The starting design is an 82-residue minibinder that sits against the ribosome maturation factor RimM from Anaerofustis, pairing one of its strands with a strand of the target.

Target sequence: MKNNVVIGKIFNVHGIKGELKVRPLTDDINRFKILKRCFIKNKEYEVSAARINKDQIILKLKGLDDRNEAEILKNEYVEVLREDSVGLEEGEYFIEDLKGLKVLDEDDNEIGIMSDVLTNAAIDIYVFKIEGKEQMLPALKENILEINIDEYIKINSKNLVY

Starting binder: MKKVKPKKAKILSLSKKGDLEVEVEIDGEKQRRSFNIFKGQVSIELPDNRTLRFKRPHGPYRVRLYSVGNDELPAELIENEQ

The predicted pose of the binder on its target:
Amino acid sequence: MKNNVVIGKIFNVHGIKGELKVRPLTDDINRFKILKRCFIKNKEYEVSAARINKDQIILKLKGLDDRNEAEILKNEYVEVLREDSVGLEEGEYFIEDLKGLKVLDEDDNEIGIMSDVLTNAAIDIYVFKIEGKEQMLPALKENILEINIDEYIKINSKNLVY
Amino acid sequence: MKKVKPKKAKILSLSKKGDLEVEVEIDGEKQRRSFNIFKGQVSIELPDNRTLRFKRPHGPYRVRLYSVGNDELPAELIENEQ
Repeated sequence: MKNNVVIGKIFNVHGIKGELKVRPLTDDINRFKILKRCFIKNKEYEVSAARINKDQIILKLKGLDDRNEAEILKNEYVEVLREDSVGLEEGEYFIEDLKGLKVLDEDDNEIGIMSDVLTNAAIDIYVFKIEGKEQMLPALKENILEINIDEYIKINSKNLVY
Repeated sequence: MKKVKPKKAKILSLSKKGDLEVEVEIDGEKQRRSFNIFKGQVSIELPDNRTLRFKRPHGPYRVRLYSVGNDELPAELIENEQ
């Protein structure tokens, strides 16, 4: 099974400094704004910038600063590793799908609402709104006991941090 | 020019104050390091002036649950050439 998934197609060059115009081939166009790496012709590139212009992406790759090099990539596909695609592996969840789920304690009492996930630490941090306060749990299986993605998140409420 | 070596850091414990303890093999020896995830720390400066940096294995639109004692965080050992 291939490890790469296609998420867009380079249809043109933008400007003289190697920016690429990309047509999305994925339903979640916003994923490009947070993309850190991609593959084109089986070569890995670090993404230095991405912006959405209507229904197109303007993509800047680190080290690709020459229009002539960018022209070579025209009509090529932008790919990501399978774990970076819209497909989820066991134990993974899309953050947007988690927001708004009701929060249950270990006794199935509804105690709050799933608010956000912080992604700027070595382990992601779930943020909940419980009794008008934001409380947190690191993304550990010891803290997040069960996720029913259509309904609720069950947590170990004894480990909540203010 | 920096050299980057991939590493995996076994999760040993996480305190309620946010202190994350990991075990990582550096230069053939297992080492235990601790840092605080609530203070926004994503790297550890080693005594020999190298940096151990923790890196999300995927983009920021998904979250993965880890198990203490059973799972490893992806990391990078960064060697400064200066």

The binder's stretch from Tyr61 to Leu65 makes backbone hydrogen bonds with the target's Ile95, Tyr93 and Gly91. Other binder side chains gather around the target loop from Ala121 to Asp124 and a nonpolar patch at Pro138. Any residue numbered above 82 belongs to the target, and lower numbers belong to the binder unless marked otherwise.

Every structure and effect on binding here is a computed estimate, with nothing measured.

## Mutant 1: Leu14 and Val63

With valine in place of Leu14 and threonine in place of Val63, the interface is predicted to bind better. The shorter Val14 keeps Leu140 but loses Pro138. Thr63 retains the backbone pairing with Tyr93, gives up Val117, and adds hydrogen bonds to Asp124 and Tyr126, which valine's side chain cannot make. This mutant alone cannot divide the credit. Both mutations enter the working design, the best version so far.

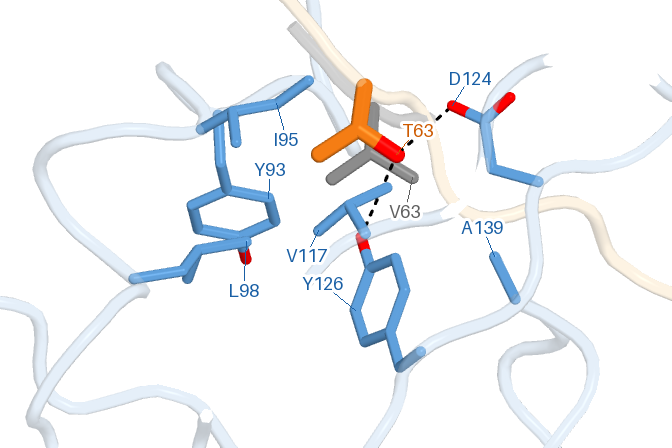
Threonine (orange) in place of Val63 (gray), with target residues in blue, including Tyr93, Asp124 and Tyr126. Dashes in these pictures mark polar contacts in a single prediction; the text goes by what most predictions agree on, which may be fewer bonds.

## Mutant 2: Arg62 and Tyr66

If the binder takes glutamine in place of Arg62 and arginine in place of Tyr66, binding is expected to stay about flat. Gln62 loses salt bridges to the target's Asp27 and Glu92, though it still touches the former. Arg66 loses Ile123 but keeps the backbone bonds to Ala139 and Lys141, which may matter more than the ring. Neither mutation is kept.

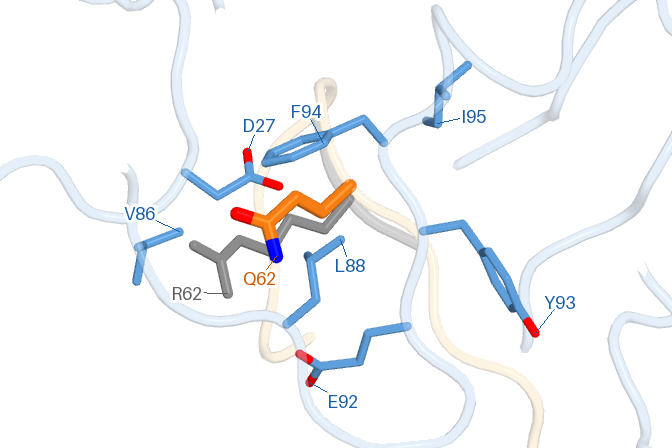
Glutamine in place of Arg62, near the target's Asp27, Glu92 and Phe94.

## Mutant 3: Arg56 and Thr63

Introduced into the working design, tryptophan in place of Arg56 and asparagine in place of Thr63 produce a large predicted loss in binding. Trp56 gives up Thr119 and the salt bridge to Asp124, and only grazes the target's Leu25. Asn63 still hydrogen-bonds to Asp124 and Tyr126. The missing charge is a plausible cause, though asparagine's different shape could also hurt. Both are dropped.

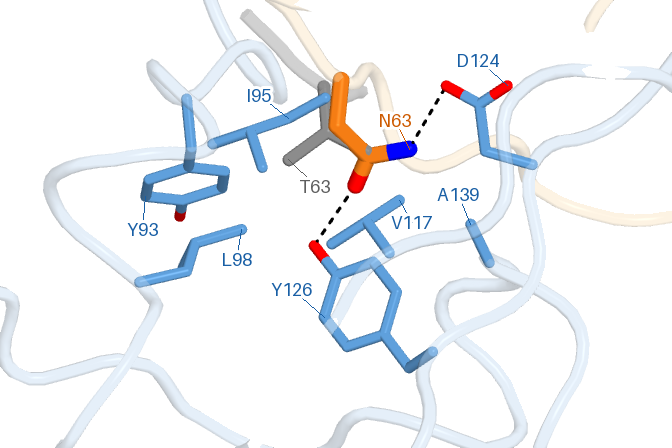
Asparagine in place of Thr63 near the target's Asp124 and Tyr126, with the old binder laid onto the new pose.

## Mutant 4: Lys16 and Ile37

For glutamine in place of Lys16 and arginine in place of Ile37, the prediction is reduced binding. Gln16 shifts a hydrogen bond from the backbone of Lys158 to that of Asn159. Arg37 leaves Pro138 for Ala121 and Ile125, while neighboring Phe38 loses Ile125, Pro138 and Val161. A long, charged side chain may unsettle this nonpolar cluster. The pair is set aside.

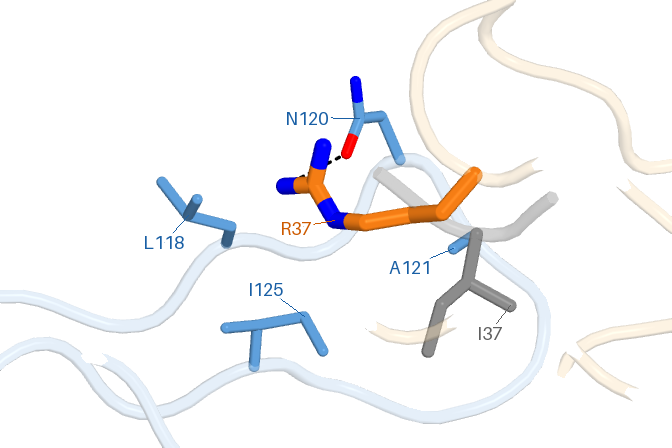
Arginine in place of Ile37 near the target's Ala121 and Ile125, with the old binder overlaid on the new pose.

## Mutant 5: Asn80

Aspartate in place of Asn80 seems to leave predicted affinity intact. Neither residue makes steady contact with the target from this loop near the binder's end, so the new charge has no obvious partner. Asn80 stays.

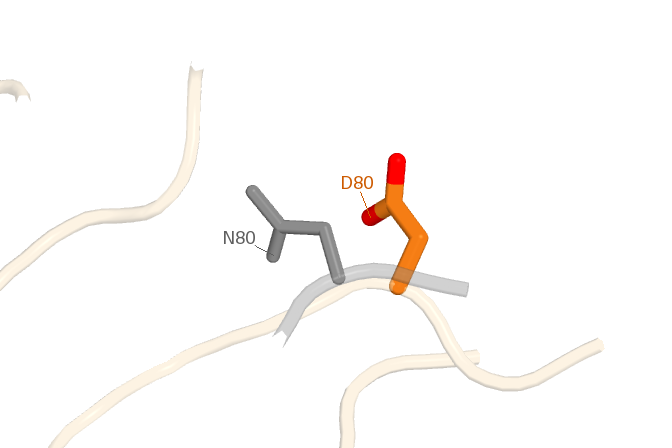
Aspartate in place of Asn80, with no target residue close enough to draw.

## Mutant 6: Thr63

With valine back in place of Thr63, modelled binding worsens. The two are similar in size, but valine has a methyl where threonine has a hydroxyl. The hydrogen bonds to Asp124 and Tyr126 disappear, and neither renewed contact with Val117 nor new salt bridges from Arg64 make up the difference. This reversal isolates a benefit of Thr63, probably its hydroxyl, and threonine remains.

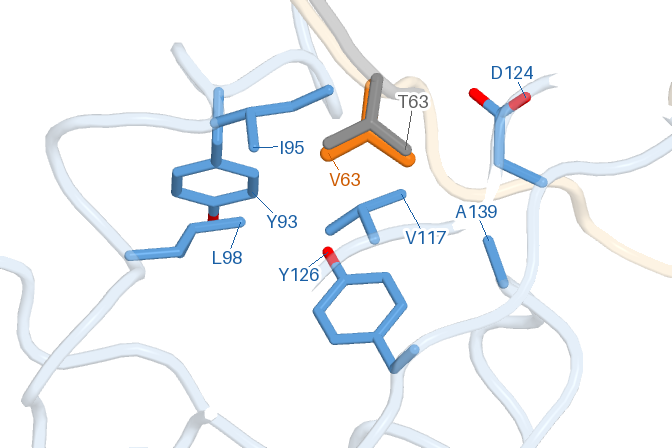
Valine in place of Thr63, among the target's Val117, Asp124 and Tyr126.

## Mutant 7: Phe38 and Pro60

The mutant with asparagine in place of Phe38 and valine in place of Pro60 is predicted to bind worse. The phenylalanine ring rests against Ile125, Pro138 and Val161, which the small, polar asparagine hardly reaches. Position 60 only skims the target either way, making the lost ring the likelier cause. Neither is carried forward.

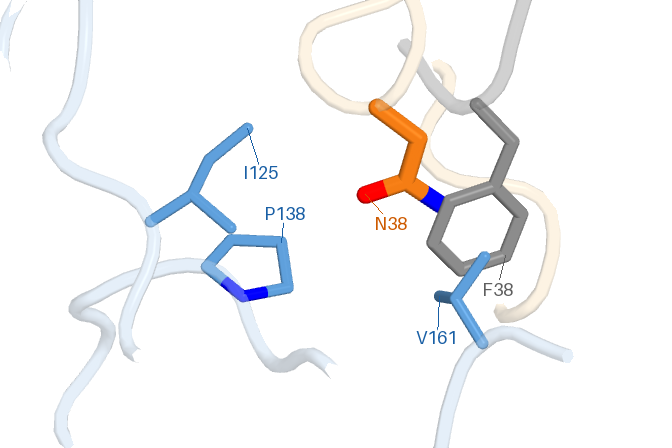
Asparagine in place of Phe38, beside the target's Ile125, Pro138 and Val161.

## Mutant 8: Arg64

If lysine goes in place of Arg64, computed binding stays roughly level. Both offer a long, positive side chain that lies against Glu92 from the pairing strand. The working design keeps arginine.

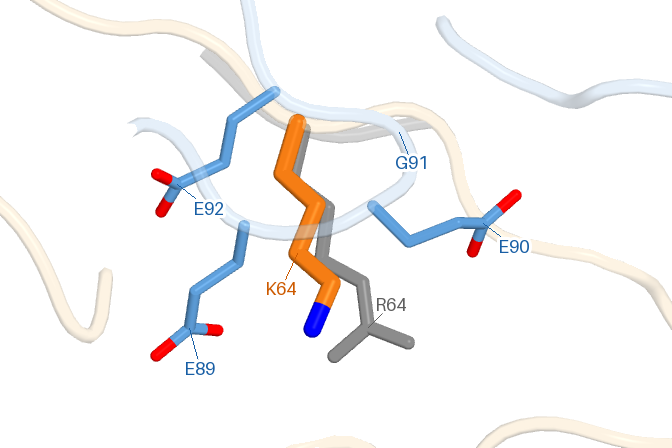
Lysine in place of Arg64, alongside the target's Glu89 through Glu92.

## Mutant 9: Val42 and Tyr61

Asparagine in place of Val42 and arginine in place of Tyr61 produce a predicted gain in binding. Asn42 touches Ala121, as valine does. Tyr61 lies against the target's Leu25, Thr26 and Asp27, whereas Arg61 forms salt bridges with Glu83 and Asp84, preserving the backbone bond to Ile95.

That acidic patch plausibly outweighs the like charge of the target's nearby Arg37. Gln41 also gains a backbone bond to Ala122, right beside the other mutation, so either change could contribute. Both join the working design.

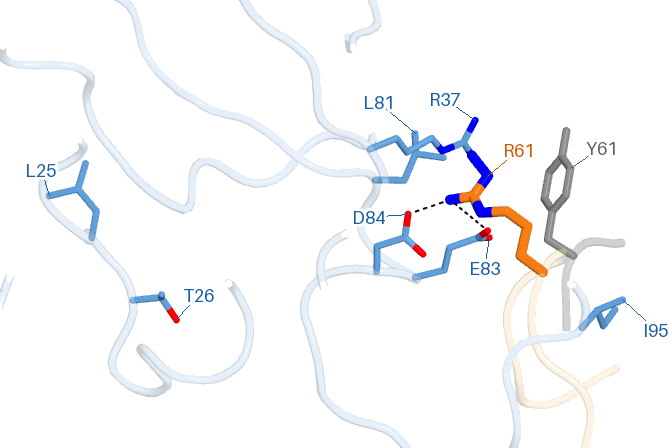
Arginine in place of Tyr61, near the target's Arg37, Glu83 and Asp84.

## Mutant 10: Lys16

For proline in place of Lys16, the prediction is little change in binding. In the working design this loop lysine only brushes Lys158, Asn159 and Val161, so there seems little to lose. Proline just grazes Val161 and is not adopted.

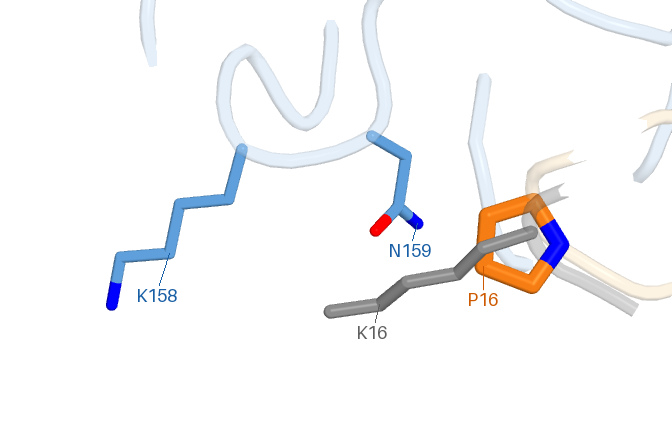
Proline in place of Lys16, near the target's Lys158 and Asn159.

## Mutant 11: Ile37

Glutamine in place of Ile37 seems to diminish modelled affinity. Isoleucine nestles against Ala121 and Pro138, while glutamine turns to Ile123 and hydrogen-bonds to its backbone. Asn42 also loses Ala121, and Pro60 and Arg62 lose Glu83. As with arginine here, a polar side chain leaves Pro138, suggesting that the site prefers a hydrophobic one. Ile37 stays.

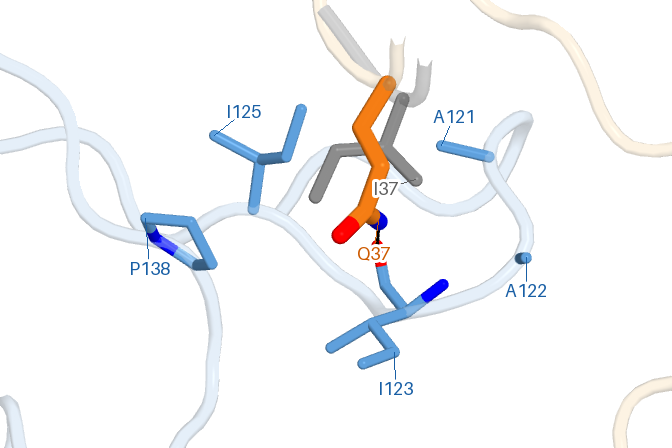
Glutamine in place of Ile37, among the target's Ala121, Ile123 and Pro138.

## Mutant 12: Phe35

With valine in place of Phe35, predicted binding improves. This strand position goes from resting on Ala122 to scarcely reaching it. Elsewhere, Ile37 gains Ile125 and Arg64 forms a salt bridge with Glu89, while Pro60 loses Glu83. Valine suits strands and may let its neighbors settle, but its own contacts do not explain the gain. Val35 enters the working design.

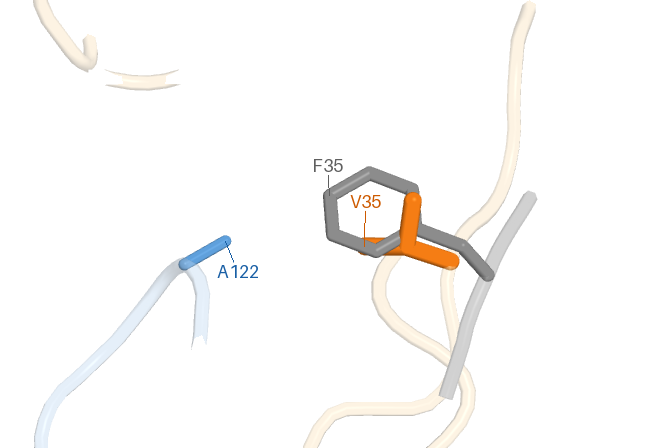
Valine in place of Phe35, next to the target's Ala122.

## Mutant 13: Arg62 and Leu65

The mutant with isoleucine in place of Arg62 and methionine in place of Leu65 is predicted to bind much the same. Ile62 sheds arginine's hydrogen bonds and its Glu92 salt bridge, but lies against Val86, Leu88 and Phe94. Met65 occupies leucine's site by Tyr126, Ala139 and Ile144, trading Tyr93 and Lys141 for Ile147. Nonpolar contact may offset the lost polar bonds. Neither is kept.

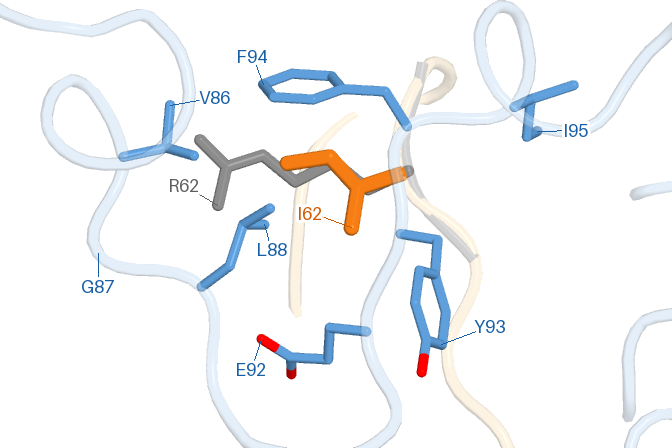
Isoleucine in place of Arg62, near the target's Val86, Leu88 and Phe94.

## Mutant 14: Pro60

If serine goes in place of Pro60, binding is expected to stay about flat. Both sit at the fringe of the interface, just brushing Ile95, and proline's rigidity appears dispensable. Ile37 loses Ile125 without evident cost. The working design is unchanged.

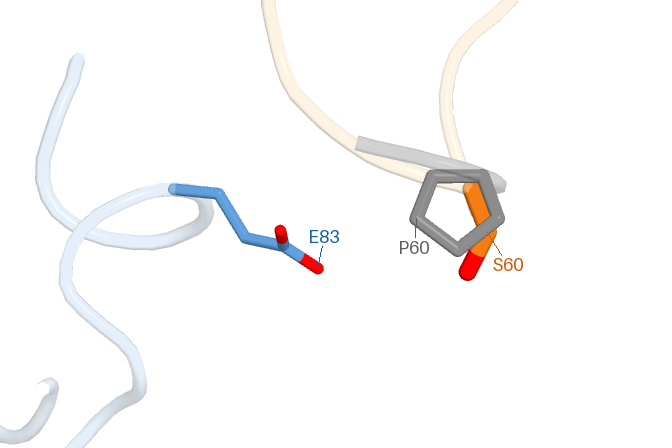
Serine in place of Pro60, near the target's Glu83.

## Mutant 15: Thr63

Introduced alone, leucine in place of Thr63 produces a large loss in computed binding. It keeps the backbone pairing and reaches Val117 and Ala139, but cannot hydrogen-bond to Asp124 or Tyr126. Arg61 also loses its Asp84 salt bridge, and Arg62 its bond to Glu83. Valine lacks the hydroxyl too and costs less, so leucine's bulk probably adds to the damage. Thr63 stays.

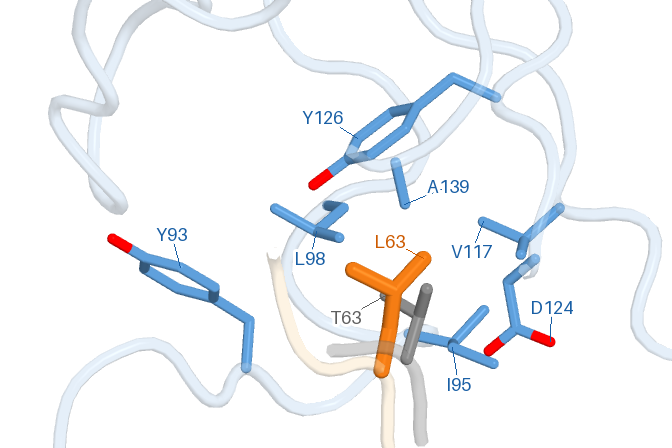
Leucine in place of Thr63, among the target's Val117, Asp124, Tyr126 and Ala139.

## Mutant 16: Arg56

For lysine in place of Arg56, the prediction is essentially unchanged binding. Lysine preserves the Asp124 salt bridge and hydrogen-bonds to the backbones of Thr119 and Ala121. Set beside the tryptophan mutant, this suggests that positive charge is what counts in this loop. Arginine is retained.

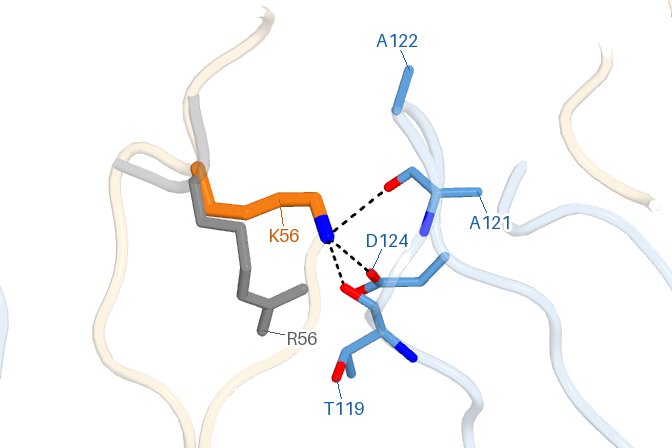
Lysine in place of Arg56 near the target's Thr119, Ala121 and Asp124, with the old binder laid onto the new pose.

## Mutant 17: Phe54 and Arg62

With valine in place of Phe54 and histidine in place of Arg62, predicted binding worsens. Val54 still touches Ala122. His62 keeps Leu88 and Phe94 but loses the Glu92 salt bridge and the bonds to the backbones of Glu83, Val86 and Gly87. Ile62 loses those too without a net penalty, so histidine's fit or the smaller Val54 may be responsible; the contacts do not settle it. Both are dropped.

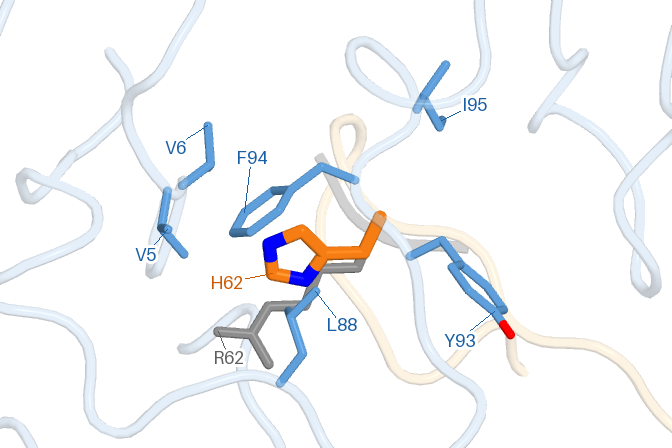
Histidine in place of Arg62 near the target's Leu88 and Phe94, with the old binder overlaid on the new pose.

## What RimM wants from a binder

The best design overall is mutant 12, which carries Val14, Val35, Asn42, Arg61 and Thr63. It is predicted to bind far better than the start, with a confidently modelled interface.

Final binder: MKKVKPKKAKILSVSKKGDLEVEVEIDGEKQRRSVNIFKGQNSIELPDNRTLRFKRPHGPRRTRLYSVGNDELPAELIENEQ

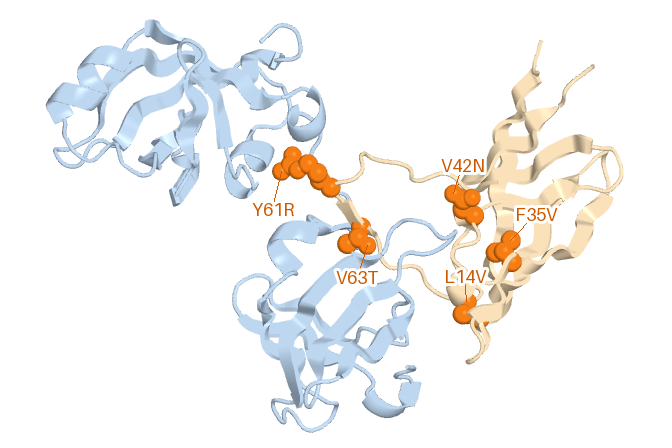
The final complex, with the target pale blue, the binder pale orange and the side chains that differ from the start as orange spheres.

The predictions favor a strand paired along the target's Gly91 to Ile95, with small, hydroxyl-bearing threonine at binder position 63 to meet Asp124 and Tyr126. They favor hydrophobic side chains at 37 and 38 against the Pro138 patch, and accept leucine or methionine at 65. Positive charge appears useful at 56, facing Asp124, and at 61, facing Glu83 and Asp84, though both readings rest partly on paired mutations. At 35, valine does better than phenylalanine.

Positions 16, 60, 64 and 80 tolerate the single mutations tried. The changes to avoid, by these predictions, are polar residues at 37 or 38, probably the loss of charge at 56, and a nonpolar side chain at 63, especially a bulky one.